Side-chain edits in a minibinder against a GyrI-like protein

The site on this GyrI-like domain-containing protein from Erysipelotrichaceae poses a problem of mixed chemistry. Its strands and loops place methionines and aromatic rings among charged side chains and polar backbone groups, so a binder that covers the oily surface must also accommodate groups that normally face water.

The target sequence is: MESWIDAKKAFTVIGYGMDIPYDQCNAVCPEFWKDFSRRKNPLQLKGMFGVCMMHEDHMHYMIADVYLPWMKLDDELEAAEIPSSDWVIFPVHGALPDSLQKVNSEVWNSWVPAHQKDLPTNGSLMLEMYMPPVEDMSQYYCELWLPLQKK

The starting design, a 75-residue minibinder, is: MILYEEGGITIEQDEKGFISVSLDDETKEALPDEREEIGEEIKSALRERNISESQVRQGAVRDGNPSEELAELLR

Modelled complex:
């Protein structure tokens, strides 16, 4: 599968989060995105990132944008720091959700185990990087970003 | 692809769809005196092209250079 490595500086994201049991991610995440689209959303967040923070028995998932210091937090918003890291980047082509689900499955079931020795991932974090919708979603592009462990 | 190029301001979109905003040297030198005008021109150009500031910030992070200067211009 296609991938490349890119170094990125630390940044902060702001958005809406929820805890999702691992066996419910495919069912719950689409509903969370629908809920996001219906919120008042005073910061007018676009959800350019889906942030997956892995815990022992669940994922904390955020629908988020890059945070800037003048953005005001309220009771519903949360911020998370994304570390400086080398990242492995996986391109995703095609209509959501099937295109992303296919690449995500191949990454976790094949790529990560196969690279455990030479390119071990952090394992606690993954970003879904979204582009705006296009008229023909069969041509849609997005990315999965996984941080590599520091050697 | 260049989406906007006037007044020393360039807005580009690459083949993957990432947006970048850049200023030429003359426009950068004018920032102390013309910050509000330059910022408003950038915002207007983004708005006319239906490009969100979130897309610009995403592009900056993707490039490994989250620019506070550009963010302040768009504030």
């Amino acid at each position: 599968m296609e991938s490349w490595i890119d170094a990125k500086k630390a940044f902060t994201v702001i958005g809406y989060g929820m805890d999702i049991p691992y066996d419910q991610c495919n069912a719950v995440c689409p509903e969370f995105w629908k809920d996001f689209s219906r919120r008042k959303n005073p910061l007018q967040l676009k959800g350019m990132f889906g942030v997956c923070m892995m815990h022992e028995d669940h994922m904390h998932y955020m629908i988020a944008d890059v945070y800037l210091p003048w953005m005001k937090l309220d009771d519903e918003l949360e911020a998370a720091e994304i570390p400086s890291s080398d990242w492995v980047i996986f391109p995703v082509h095609g209509a959501l959700p099937d295109s992303l689900q296919k690449v995500n499955s191949e990454v976790w079931n094949s790529w990560v185990p196969a690279h455990q020795k030479d390119l071990p991932t952090n394992g606690s974090l993954m970003l879904e990087m979204y582009m705006p919708p296009v008229e023909d979603m069969s041509q849609y592009y997005c990315e999965l970003w996984l941080p590599l462990q520091k050697k | 692809m260049i989406l906007y190029e006037e007044g020393g301001i360039t807005i580009e979109q690459d083949e993957k769809g990432f947006i970048s905003v850049s200023l030429d040297d003359e426009t950068k030198e004018a920032l102390p005196d013309e910050r509000e005008e330059i910022g408003e021109e950038i915002k207007s150009a983004l708005r006319e092209r239906n490009i969100s500031e979130s897309q610009v910030r995403q592009g900056a992070v993707r490039d490994g250079n989250p620019s506070e200067e550009l963010a302040e211009l768009l504030r």

All structures and binding effects here are computed, not measured, and may be mistaken. Each mutant is made from and compared with the working design, the best one so far.

F18T replaces a binder strand phenylalanine that rests against target Met129, Met131, Tyr141 and Glu143. Predicted binding is greatly reduced. The mutant has no reliable bound arrangement, probably because threonine is too short and polar to cover the patch beneath the ring.

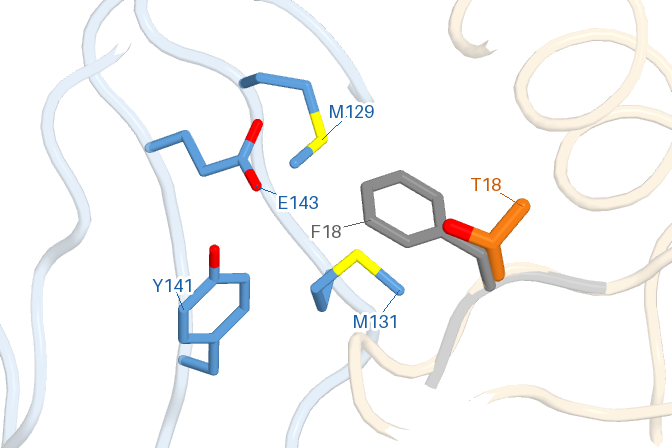
F18T is laid onto the earlier pose, with the old side chain gray, the new one orange, and target Met129, Met131, Tyr141 and Glu143 blue. Only one of the repeated predictions is pictured each time, with dashes for its possible hydrogen bonds; the description keeps to bonds found in a majority of the models.

G64N adds a side chain to a binder loop glycine that only grazes target Lys9. The edit is computed to be favorable and enters the working design. Asn64 hydrogen-bonds to the backbone of target Ala7 and Lys9 and lies against Lys8. Its amide likely fastens the loop to polar groups that glycine cannot reach.

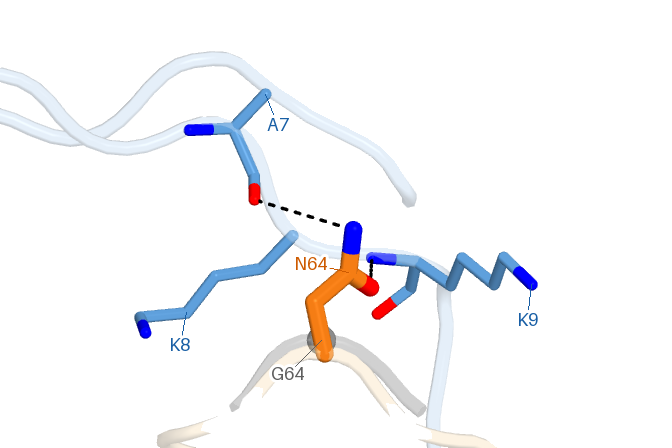
G64N is shown with target Ala7, Lys8 and Lys9.

Q58I alters the binder's second helix, where Gln58 contacts target Met48, Phe49 and Met129 and hydrogen-bonds to the Tyr130 backbone. This mutant underperforms by a wide margin in silico. Isoleucine keeps the nonpolar neighbors but cannot make the hydrogen bond, and some contacts elsewhere slip. The recess appears to need a polar tip despite its oily lining.

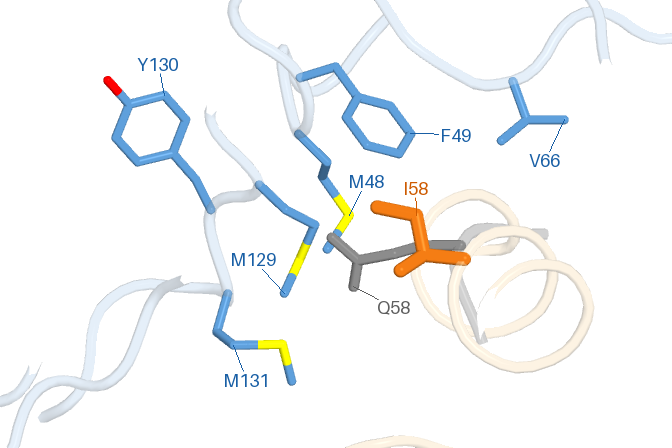
Q58I is shown among target Met48, Phe49, Met129 and Tyr130.

Q58H puts histidine in place of the same glutamine, the partner of the target's Tyr130 backbone. The edit is predicted to be very harmful, so Gln58 stays. No convincing complex emerges. Polarity alone seems insufficient, since a rigid ring may not reproduce the reach and bonding geometry of a flexible amide.

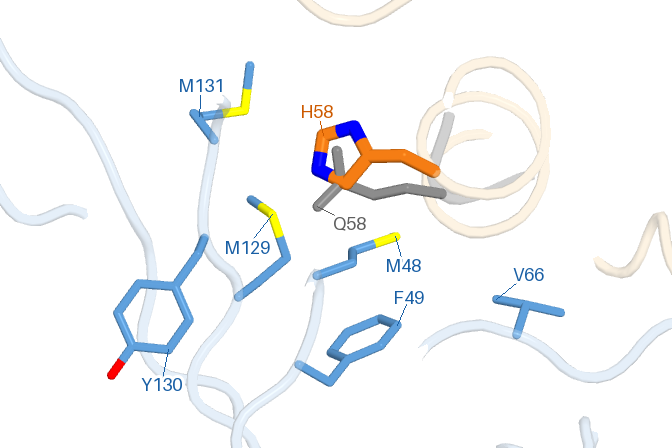
Target Met48, Phe49, Met129 and Tyr130 surround Q58H.

G17R changes a binder strand glycine that makes only glancing contact with target Met131. Predicted binding falls sharply. The binder cannot be placed with confidence, perhaps because arginine crowds the interface or disturbs the strand that carries binder Phe18.

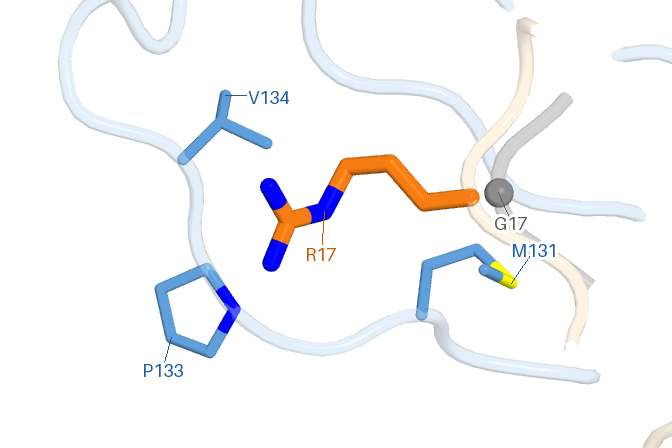
G17R appears near target Met131, Pro133 and Val134.

R57P replaces an arginine in the binder's second helix that lies against target Val66 and Leu68 and hydrogen-bonds to the Val66 backbone. The edit is computed to be highly unfavorable. There is no dependable pose to inspect, but proline lacks a backbone amide hydrogen and likely distorts the helix beside binder Gln58.

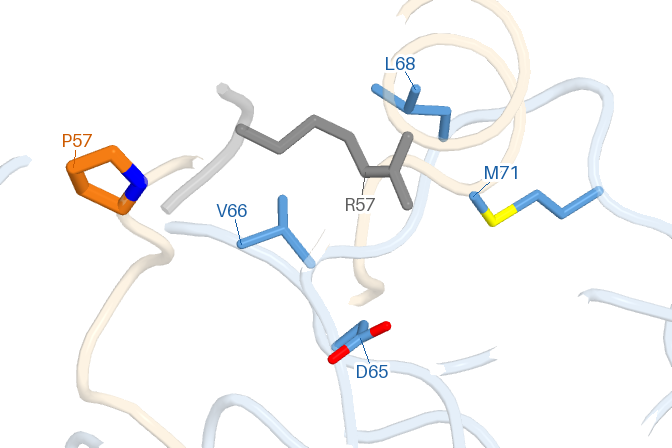
R57P is laid onto the earlier pose beside target Asp65, Val66, Leu68 and Met71.

R75M removes the charge from the binder's terminal side chain, which leans on target Trp70. Predicted binding is essentially unchanged, and Arg75 stays. Methionine also meets Trp70, suggesting that this contact needs no positive charge. The hydrogen bond from binder Lys16 to target Tyr141 disappears without evident cost.

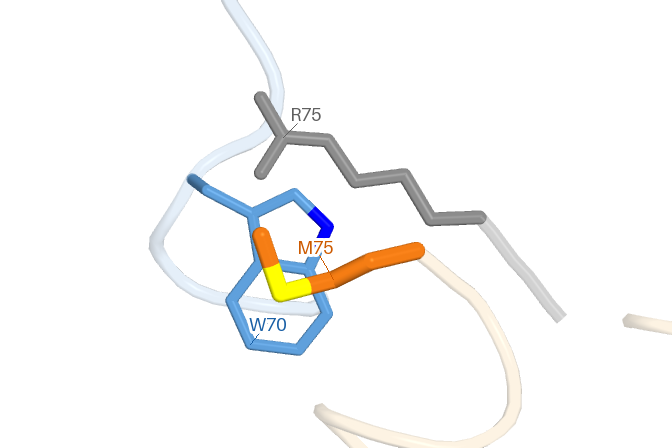
R75M is drawn next to target Trp70.

R57Y offers a phenol ring where binder Arg57 touches target Val66 and Leu68. The mutant underperforms in silico and is set aside. Tyrosine reaches both residues but gives up the bond to the Val66 backbone, while binder Lys16 loses its bond to target Tyr141 and binder Ala71 leaves Leu68. The new packing apparently fails to repay the cost of the exchange.

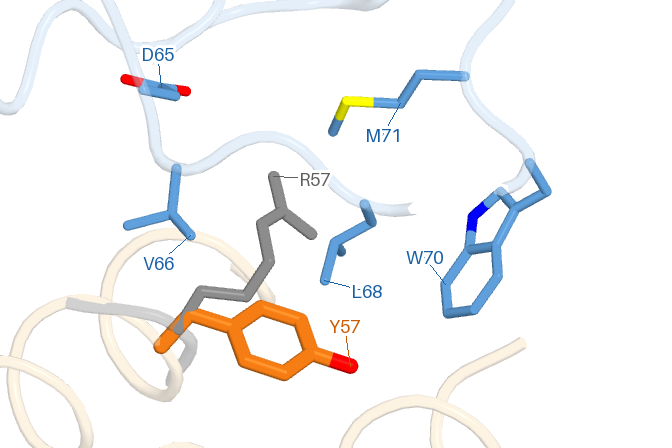
R57Y is shown with target Asp65, Val66, Leu68 and Trp70.

A71S adds a hydroxyl in the binder's third helix, where alanine sits against target Leu68 and Trp70. The edit is predicted to be harmless but is not kept. Serine has the same partners, so either small side chain seems to fit.

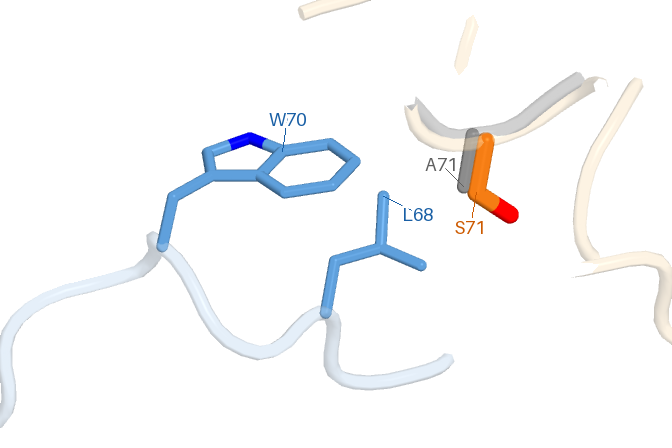
A71S appears beside target Leu68 and Trp70.

R75E reverses the charge of the binder side chain resting on target Trp70. The mutant performs about as well as the working design in silico and does not replace it. Glutamate still touches the ring, again suggesting indifference to charge. Elsewhere, gains and losses may cancel: binder Arg57 gains a salt bridge to target Asp65, for example, while binder Arg62 loses its backbone bond to target Lys8.

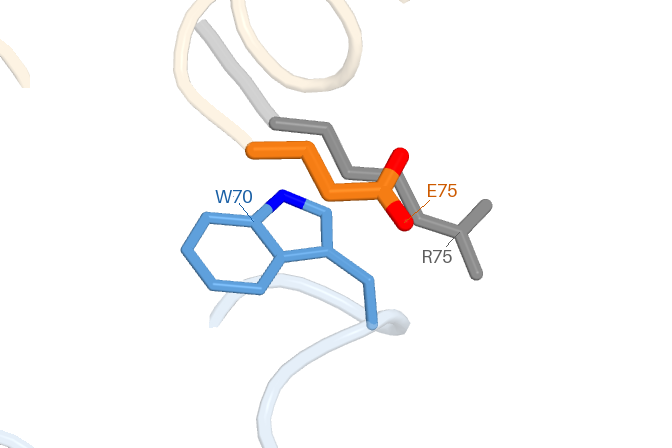
R75E is shown with target Trp70.

S52W greatly enlarges a binder loop serine that contacts target Lys46. The edit is computed to be neutral, and serine remains. Tryptophan keeps Lys46 and extends to target Met48 and Pro132, while the bond from binder Lys16 to target Tyr141 lapses. Wider contact does not necessarily improve the prediction.

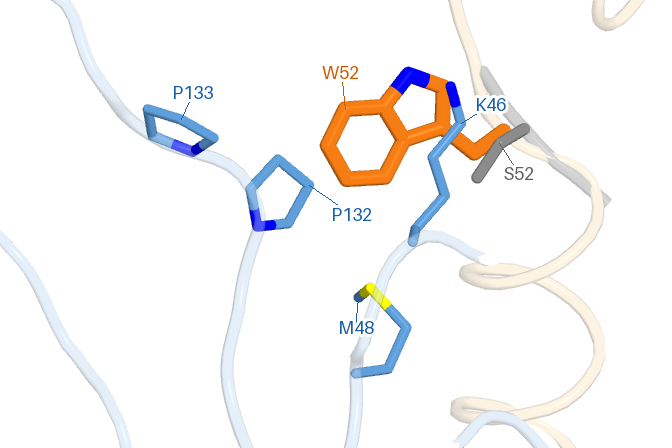
S52W is drawn with target Lys46, Met48, Pro132 and Pro133.

E72Q neutralizes a glutamate in the binder's third helix that just brushes target Trp70. Predicted binding is about the same, so the edit is left out. Glutamine settles more fully against the ring, but the contact is probably too peripheral to matter.

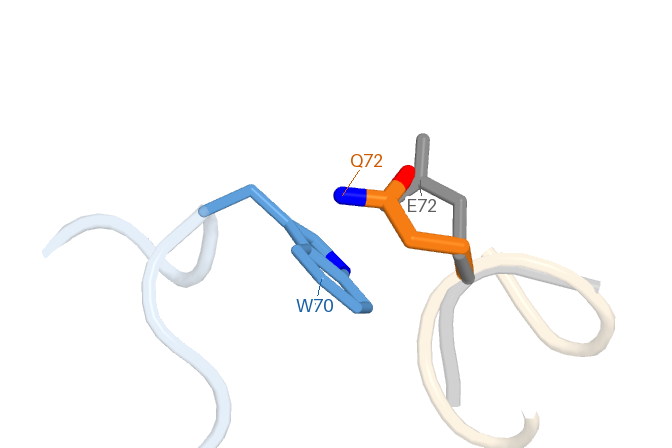
Target Trp70 is shown alongside E72Q.

R62V shortens an arginine in the binder's second helix whose backbone hydrogen-bonds to target Lys8. The edit is predicted to be harmful. Valine finds no lasting partner, and the binder sits differently on the target. Although the lost bond belongs to the backbone, a beta-branched residue suits helices poorly and may shift that backbone out of position.

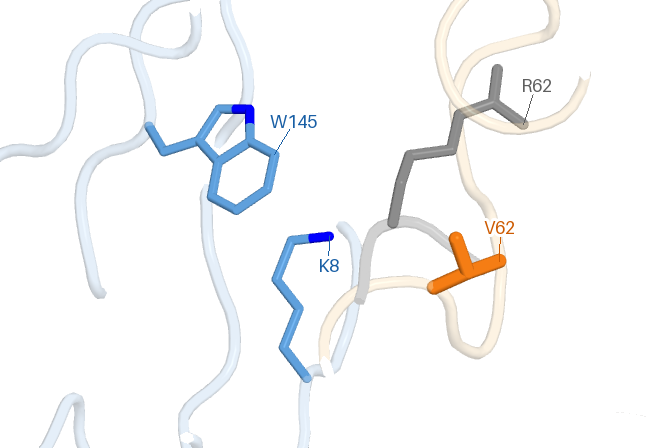
R62V appears with target Lys8 and Trp145.

P66E introduces an acid at a binder loop proline that touches target Lys9. Predicted binding holds roughly steady, and proline stays. Despite the nearby lysine, glutamate makes no persistent target contact, and binder Asn64 stops resting on target Lys8. The proline's contact therefore seems to contribute little.

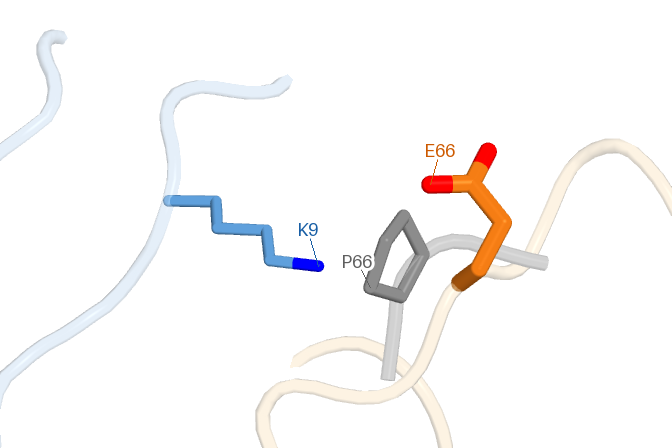
P66E is shown near target Lys9.

R57F places an unsubstituted ring where binder Arg57 meets target Val66 and Leu68 and bonds to the Val66 backbone. The mutant outperforms the working design in silico and takes its place. Phe57 covers both residues without the hydrogen bond. Binder Ser54 gains packing against target Asp65, while binder Pro66 and Ala71 leave target Lys9 and Leu68, respectively. This patch likely prefers a wholly nonpolar group. Tyrosine's hydroxyl may be costly to strip of water, though the direct contacts do not distinguish the rings.

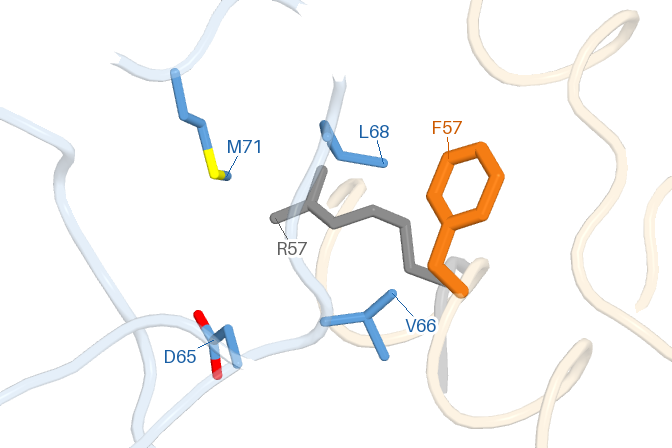
R57F is drawn with target Asp65, Val66, Leu68 and Met71.

P66F replaces the binder loop proline, which now has no stable contact with the target. Predicted binding is improved, and the edit is carried forward. Phe66 joins binder Phe57 on target Val66 and Leu68, and binder Val61 trades target Trp145 for Phe49. The ring plausibly buries more of the oily patch, something glutamate is poorly suited to do.

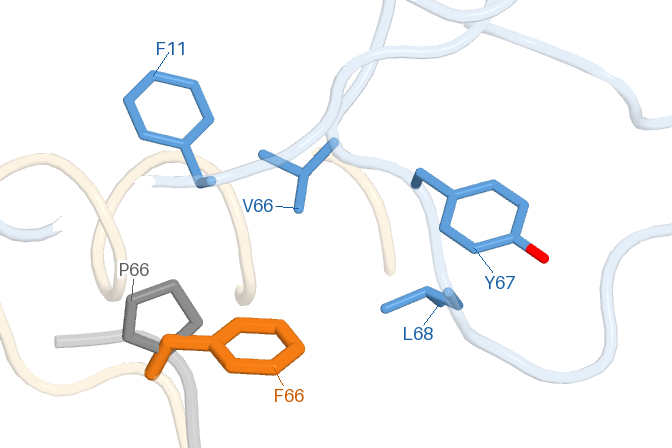
P66F appears among target Phe11, Val66, Tyr67 and Leu68.

L74D puts a charge in the binder's third helix, at a leucine that scarcely reaches target Trp70. The edit is computed to be strongly unfavorable. No trustworthy complex results. With so little target contact, leucine probably serves the binder's own fold, where a short, charged aspartate would substitute poorly.

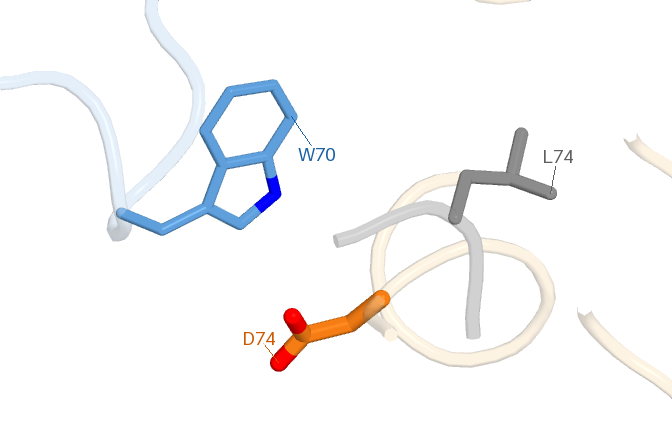
L74D is laid onto the earlier pose near target Trp70.

F57L exchanges the binder ring on target Val66 and Leu68 for a branched aliphatic group. Predicted binding is practically unchanged, and Phe57 is retained. Leucine reaches both residues, although binder Phe66 loses touch with target Val66. Nonpolar character appears to count for more here than aromaticity.

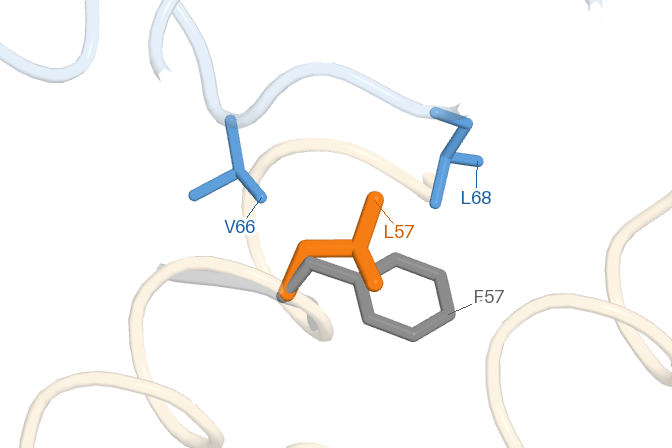
F57L is shown against target Val66 and Leu68.

The best design in the series carries G64N, R57F and P66F and far outperforms the start in silico, with a confidently modelled interface.

Its sequence is: MILYEEGGITIEQDEKGFISVSLDDETKEALPDEREEIGEEIKSALRERNISESQVFQGAVRDNNFSEELAELLR

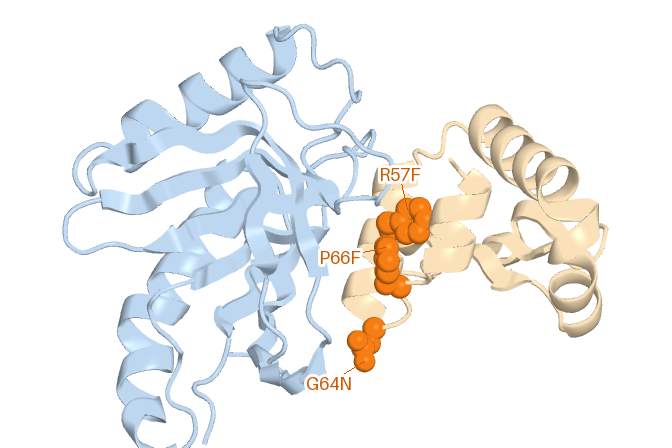
The whole final complex shows the target in pale blue and the binder in pale orange, with side chains that differ from the start as orange spheres.

For this target, the predictions favor nonpolar cover on separate patches. Binder Phe18 lies over target Met129, Met131 and Tyr141, where a small polar replacement fares very poorly. Target Val66 and Leu68 are best served by phenylalanine or leucine at binder position 57 and phenylalanine at 66, with binder Val61 nearby on target Phe11, Phe49 and Val66.

They also favor amides that reach the target's backbone: in the final model, binder Gln58 bonds to Met48 and Tyr130, and binder Asn64 to Lys9. Binder Arg62 is worth keeping too, as it bonds through its backbone to target Lys8, forms a salt bridge with Glu143 and rests on Trp145. Binder positions 52, 71, 72 and 75 tolerate the edits tried without predicted gain.

The predictions argue against replacing the binder's Gln58 with isoleucine or histidine, and against arginine at 17, proline or tyrosine at 57, valine at 62 and aspartate at 74. Even residues with little target contact, such as binder Gly17 and Leu74, may be needed to hold the binding groups in place.